The target is a DUF3168 domain-containing protein from Rhodoplanes.

Target sequence: MANHPETIIGLALFDRLRTMPGVLPIAWPNVPFTPPDDQRYLRVYVLPGQPEGIDLSGRHIRRGGMLQVSVCWPAGAGITAPREVAGAIADRFALGTIIERGGLRIRISRPPRIAGELIEDVVVQVPITAHYDVLS

Starting minibinder sequence: GPYDHLTPEEREREIAETKAEMGPLIAEYQAVEAANPDDDPEKNRQELRLAPKIQALLNKLLALLA

Modelled complex:
Amino acid sequence: MANHPETIIGLALFDRLRTMPGVLPIAWPNVPFTPPDDQRYLRVYVLPGQPEGIDLSGRHIRRGGMLQVSVCWPAGAGITAPREVAGAIADRFALGTIIERGGLRIRISRPPRIAGELIEDVVVQVPITAHYDVLS
Amino acid sequence: GPYDHLTPEEREREIAETKAEMGPLIAEYQAVEAANPDDDPEKNRQELRLAPKIQALLNKLLALLA
Repeated sequence: MANHPETIIGLALFDRLRTMPGVLPIAWPNVPFTPPDDQRYLRVYVLPGQPEGIDLSGRHIRRGGMLQVSVCWPAGAGITAPREVAGAIADRFALGTIIERGGLRIRISRPPRIAGELIEDVVVQVPITAHYDVLS
Repeated sequence: GPYDHLTPEEREREIAETKAEMGPLIAEYQAVEAANPDDDPEKNRQELRLAPKIQALLNKLLALLA
């Protein structure tokens, strides 16, 4: 049985992130992850925009959503470097990027949004959101 | 898979319930994104709280559909 389109979409987005030059370790969804000793890593999630369209058929359903990546950094090391990493991720998923996989064409449909840093205890997070849609 | 023990009827019910749980969380994420400035720490905190919940439900849904 062929992979569900939502599985293909996730794999496409994750592979594009994974293959970025110099990419930090990535905490993949549903995979055990131990943060590296230097506390520099990424977290990633795929958020579908319309759950009603996720069914067994996979036909006649417009698919879109968001890729959410967080740059995780040690507190006290400044914000410039993690924001530069966020900028590189935003460039990787720039508006108009098309990722082809499994017969799907996934397009980044808005300029990626780099949010302000969130500082929790000893970790800084800089979130990036890239919206995508699927061109038939 | 983890849902092989379900009857077809139970599987369809779990799919529907998973979608019903997922929809409001996606809507909440979209509302937080639309309503708040990008540098608002509360916006970021809510998006970071919601994202893993939505992803976990997507993983469950895809496993039910497999």

None of these binders was made or tested, so every structure and binding effect described here is a prediction.

Q: With the starting design as the template, does the Q30H/D38Y mutant bind the target more tightly?

A: Yes, it is predicted to bind more tightly, and it becomes the template. In the binder's first helix, Gln30 only grazes target Gly49 and Met66, whereas His30 rests against Met66. In the binder's loop, Tyr38 gives up Asp38's salt bridge to target Arg113 and backbone hydrogen bond to Gly116, but binder Asp39 takes over the salt bridge. Either mutation could account for the gain.

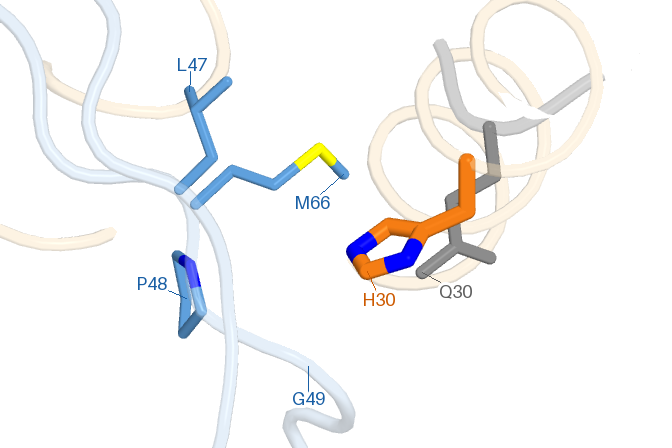
Q30H, with the old side chain in gray, the new one in orange, and target Leu47, Pro48, Gly49 and Met66 in blue. Only one of the repeated predictions is pictured each time, with dashes for its possible hydrogen bonds; the text goes by what most predictions agree on, which may be fewer bonds.

Q: Does N44V/L48F do anything to binding at all?

A: Yes, it greatly weakens predicted binding, so the template stays. In the binder's second helix, Val44 loses Asn44's hydrogen bond to target Arg113. Phe48 keeps the leucine's contacts with target Leu118, Gln125 and Pro127 and adds Gln68 and Ser70. Touching more of the target need not mean fitting it better.

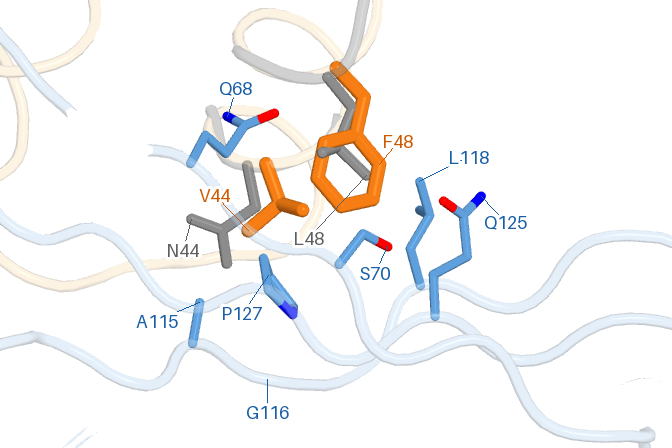
N44V and L48F beside target Gln68, Ser70, Leu118, Gln125 and Pro127.

Q: I'm deciding whether to order H30G/K43R. Does it bind better or worse than the template?

A: Worse; predicted binding drops, and neither mutation is kept. Binder Gly30 has no side chain to lay against target Met66. In the second helix, Arg43 brings its positive charge against target Arg113, which also loses its salt bridge to binder Glu33. Lost packing and repulsion may both contribute.

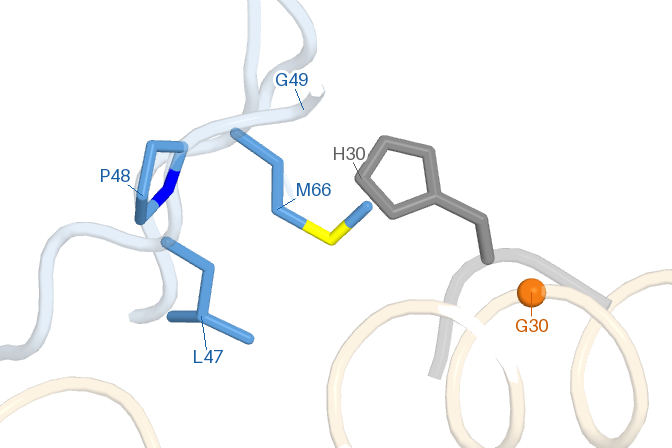
H30G near target Leu47, Pro48, Gly49 and Met66.

Q: What's the likely effect of G23F/L65G?

A: A large loss in binding is predicted, so the template stands. Binder Gly23 lies at the edge of target Pro51, and Leu65, near the end of the second helix, covers target Ile54, Asp55 and Leu56. The mutant cannot be placed reliably on the target, so crowding by the new ring and loss of the leucine's packing are only possible explanations.

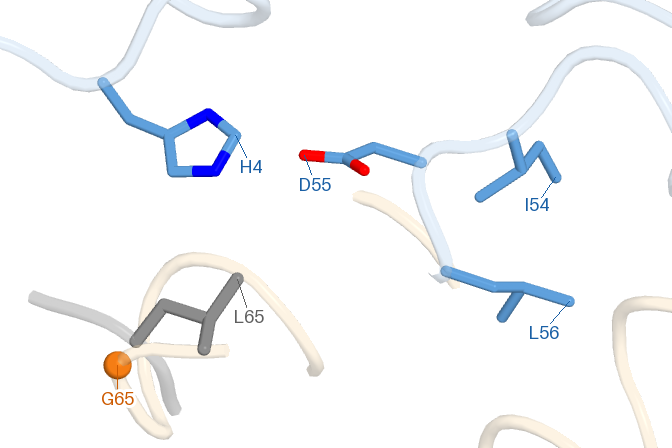
L65G with target His4, Ile54, Asp55 and Leu56.

Q: Does H30I/N44H bind more tightly than the template?

A: No, it is predicted to bind less tightly and is set aside. Binder Ile30 still meets target Met66, while His44 lies against target Ala115 and Leu118 without the asparagine's hydrogen bond to Arg113. Binder Glu47 also loses its salt bridge to that arginine, suggesting a disturbed polar network.

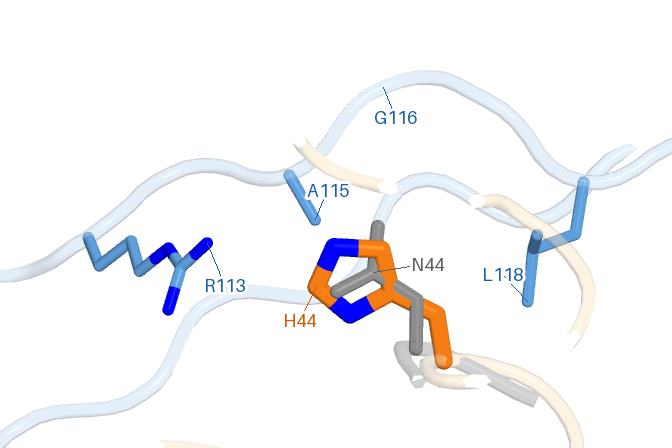
N44H among target Arg113, Ala115, Gly116 and Leu118.

Q: Does L61G/L62N make any difference to binding?

A: Yes, it sharply weakens predicted binding, and both leucines stay. In the template's second helix, Leu61 contacts target Ile54, and Leu62 contacts target His4 and Glu6. No dependable bound structure emerges for the mutant. Removing two hydrophobic side chains plausibly costs packing, and glycine may also loosen the helix.

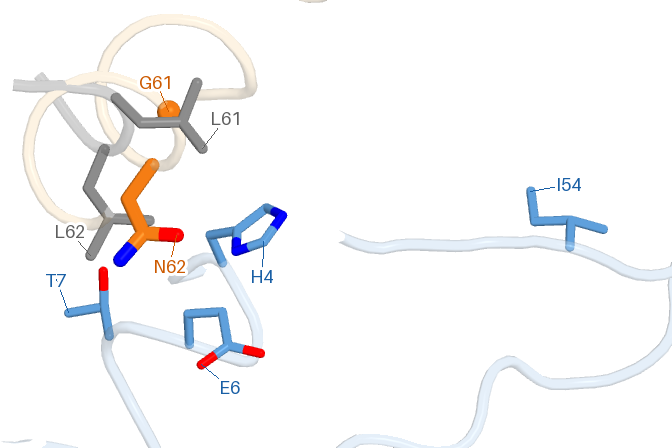
L61G and L62N near target His4, Glu6, Thr7 and Ile54.

Q: Suppose I order M22W/P41E. Should I expect better or worse binding than the template's?

A: It is expected to bind much worse, and the pair is dropped. Binder Met22, in the first helix, sits against target Pro48 and Pro51, while binder Pro41, early in the second, just brushes target Leu118. Tryptophan may be too bulky to replace a flexible methionine, but the mutant's placement is too uncertain to tell.

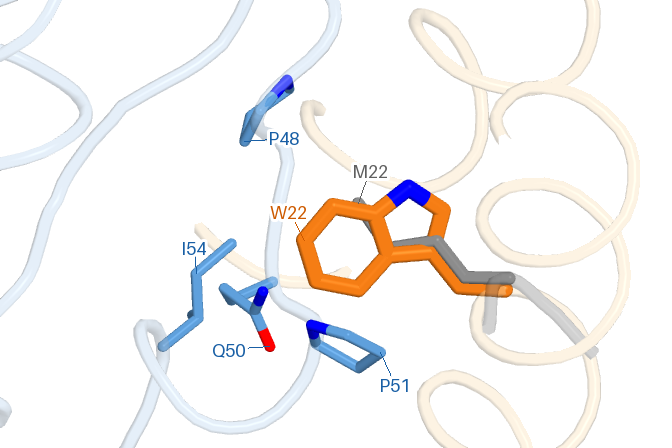
M22W beside target Pro48, Gln50, Pro51 and Ile54.

Q: What is N36A/A51L likely to do?

A: It is predicted to cause a large loss in binding, leaving the template unchanged. Binder Asn36, in the loop, has little contact to lose. In the second helix, Ala51 nestles against target Tyr45 and Leu47, and Leu51 extends to Gln68 as well. Meanwhile binder His30 leaves target Met66, and Glu33 loses its salt bridge to target Arg113. The larger side chain may be wedging the first helix away.

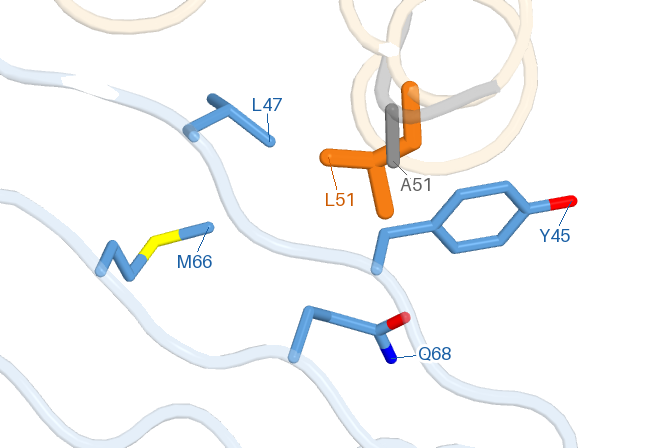
A51L with target Tyr45, Leu47, Met66 and Gln68.

Q: Does P24A/H30K hold the target more tightly than the template does?

A: Yes, more tightly by prediction, and it becomes the template, with Tyr38 carried along. Where binder His30 leans on target Met66, Lys30 lies against target Gly49 and hydrogen-bonds to its backbone. Binder Ile15 and Lys19 also gain contact with target Asp55, the lysine forming a salt bridge. Binder position 24 makes no lasting contact either way, but replacing proline may steady the first helix. The two contributions cannot be separated.

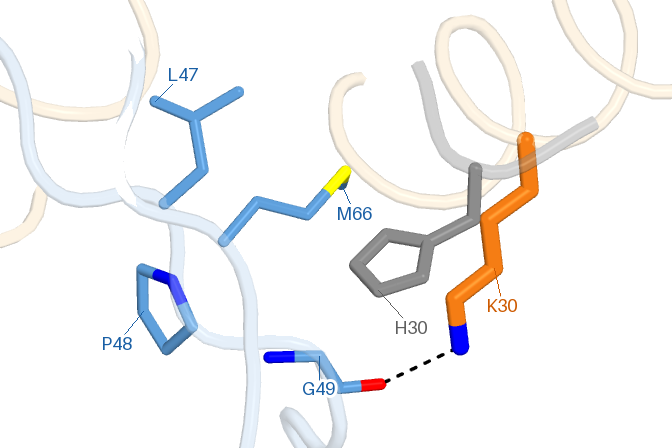
H30K near target Leu47, Pro48, Gly49 and Met66.

Q: Does L48N/P52L change binding at all?

A: Yes, predicted binding is far weaker, and the mutant is discarded. Binder Leu48 spans target Leu118 and Pro127, while Asn48 retains only Leu118. A polar amide is probably a poor match for that nonpolar patch. Binder Leu52 contacts target Tyr45 as the proline does, though it could still share the blame.

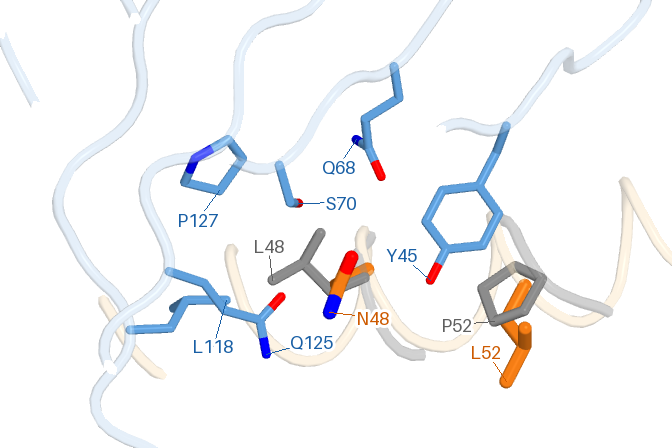
L48N and P52L beside target Tyr45, Leu118, Gln125 and Pro127.

Q: I'm considering I15H/L65K. Is it a better or worse binder than the template?

A: Worse in the prediction, so it is not adopted. Binder Ile15 and Leu65, one from each helix, both rest on target Asp55. His15 maintains its contact, and Lys65 trades packing for a hydrogen bond to that aspartate's backbone. Although the charges are opposite, the new lysine forms no salt bridge.

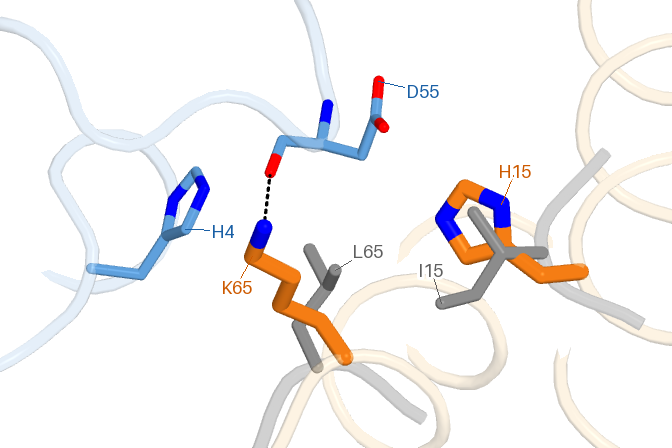
I15H and L65K with target His4 and Asp55.

Q: What effect should I expect from G23A/K30Y?

A: A loss in binding is expected, and the template stays. Binder Ala23 skims target Pro51 just as glycine does. Tyr30 turns to target Met66, abandoning the lysine's hydrogen bond to Gly49, and binder Ile26 loses touch with that glycine too. This suggests that the Gly49 contacts matter, though G23A may also play a part.

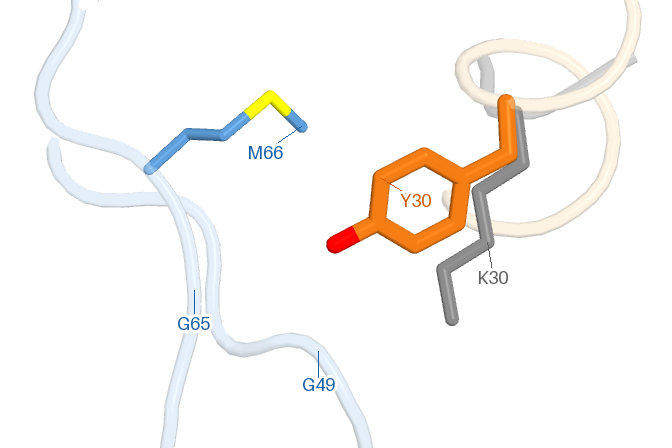
K30Y near target Gly49, Gly65 and Met66.

Q: Is L48Y/L62M a tighter binder than the template?

A: No, its modelled binding is weaker, and the leucines are retained. Binder Tyr48 hydrogen-bonds to target Gln125 but loses Pro127, while Met62 keeps target His4 and Glu6 but loses Thr7. Phenylalanine, asparagine and tyrosine at binder position 48 all appear in losing pairs, hinting that leucine's size and shape suit the site.

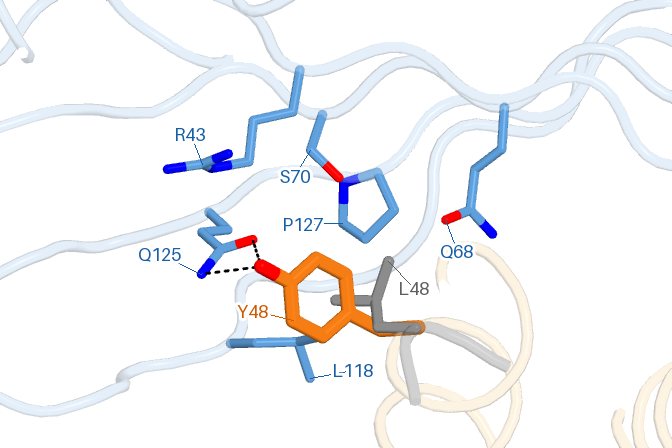
L48Y among target Gln68, Ser70, Leu118, Gln125 and Pro127.

Q: Does I26T/D39A have any effect on binding?

A: Yes, it weakens computed binding, and neither mutation goes forward. In the binder's first helix, Ile26 covers target Pro48, Gly49 and Pro51, but the smaller, more polar threonine misses Pro48. In the loop, Ala39 loses Asp39's packing against target Ala115 and its hydrogen bond to the Gly116 backbone. Either loss could explain the result.

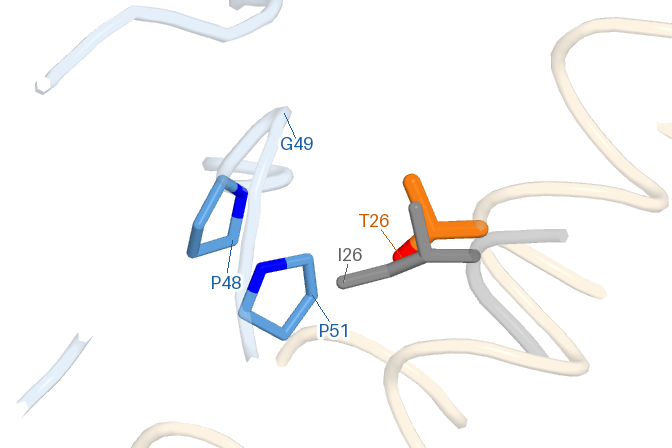
I26T beside target Pro48, Gly49 and Pro51.

Q: If I order E33D/N44L, will it bind better or worse than the template?

A: Worse; binding is expected to drop, so the template holds. Binder Glu33 is only marginally in contact in this template, as is its shorter replacement. Binder Leu44 shifts from the asparagine's partner, target Leu118, to Ala115 and Gly116. These modest changes do not clearly explain the decline.

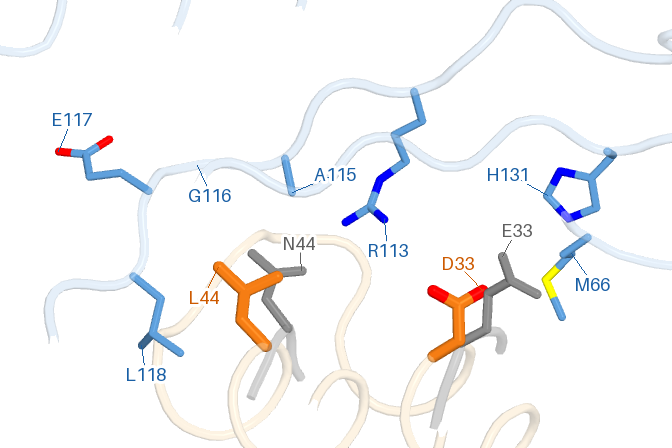
E33D and N44L with target Met66, Arg113, Ala115, Gly116 and Leu118.

Q: What's the likely result of Y29G/E47Y?

A: Binding is predicted to weaken, and the pair is left behind. Binder Gly29 removes the first-helix ring that covers target Leu47 and Met66. From the second helix, binder Tyr47 reaches Met66 but sacrifices Glu47's salt bridge to target Arg113. The new ring apparently cannot make up for both losses.

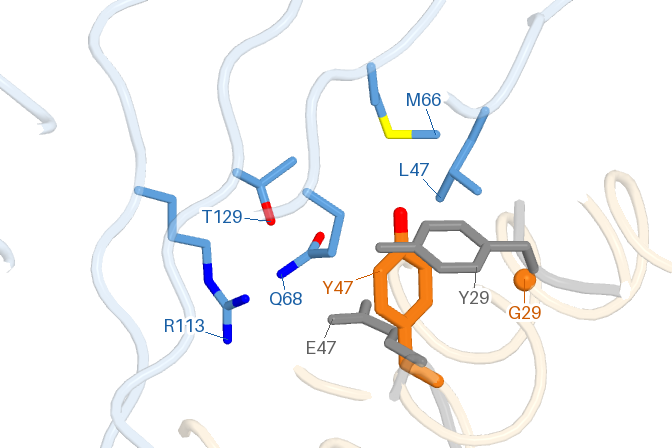
Y29G and E47Y near target Leu47, Met66, Gln68 and Arg113.

Q: Does I15V/L65Q bind more tightly than the template?

A: No, it is predicted to bind far less tightly and is rejected. The shorter Val15 no longer reaches target Asp55, and Gln65 only skirts target His4, Ile54 and Asp55. Binder Lys19 also stops packing against the aspartate, so both helices seem to loosen their hold on this target loop.

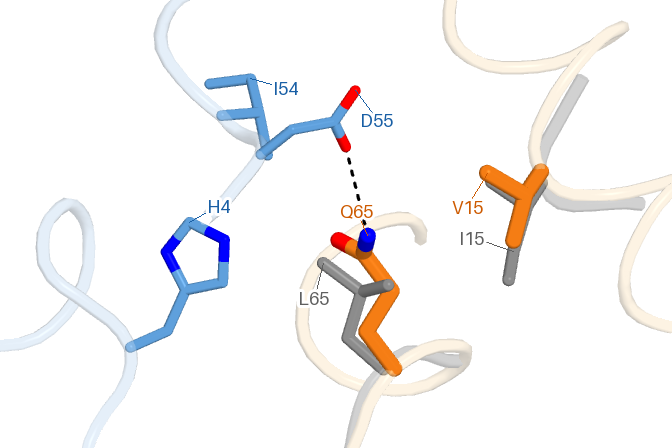
I15V and L65Q beside target His4, Ile54 and Asp55.

Q: Does E33I/L65Y do anything to binding?

A: Yes, it weakens predicted binding, and the template is kept. Binder Ile33 scarcely meets target Met66. Tyr65 spreads across target His4, Ile54, Asp55 and Leu56 and hydrogen-bonds to the Ile54 backbone. However, binder Ile15 and Lys19 lose their contacts with Asp55, including the salt bridge, which may outweigh what the ring adds.

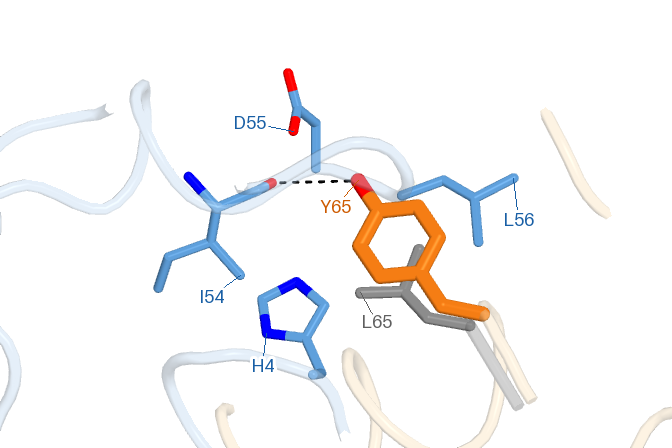
L65Y with target His4, Ile54, Asp55 and Leu56.

The best design carries P24A, Q30K (by way of histidine) and D38Y. It is predicted to bind far better than the starting design, and its interface is modelled with confidence.

Final sequence: GPYDHLTPEEREREIAETKAEMGALIAEYKAVEAANPYDDPEKNRQELRLAPKIQALLNKLLALLA

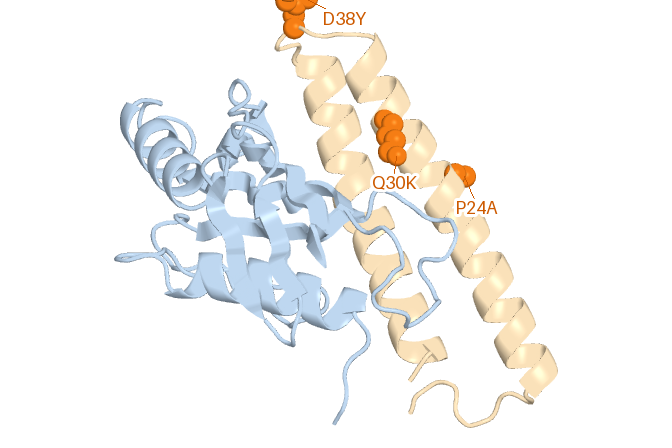
The final complex, with the target in pale blue, the binder in pale orange and the side chains from P24A, Q30K and D38Y as orange spheres.

Because every mutant changes two residues, what this target wants at any single position remains an inference. The predictions favor a largely hydrophobic binder face along the target stretch from Tyr45 to Ile54. The first helix supplies flexible Met22, branched Ile26 and aromatic Tyr29, and the second supplies small Ala51 with Pro52, Ile54 and Leu58. They also favor leucine at binder position 48, against target Leu118 and Pro127, at 62, against target His4, Glu6 and Thr7, and at 65, which joins binder Ile15 against target Asp55.

Around that face, the predictions favor specific polar partners. Binder Lys19 and Glu47 form salt bridges with target Asp55 and Arg113, respectively, while binder Lys30, Asp39 and Gln55 hydrogen-bond to the target backbone at Gly49, Gly116 and Val46. Asn44 is best left in place on this evidence, and Ala24 and Tyr38 belong to improved mutants despite making no steady contact.

The predictions argue against cutting the binder's packing side chains down to glycine, swapping its interface leucines for polar residues, and adding bulk at positions 22, 23, 48, 51 or 65, even when the larger side chain touches more of the target.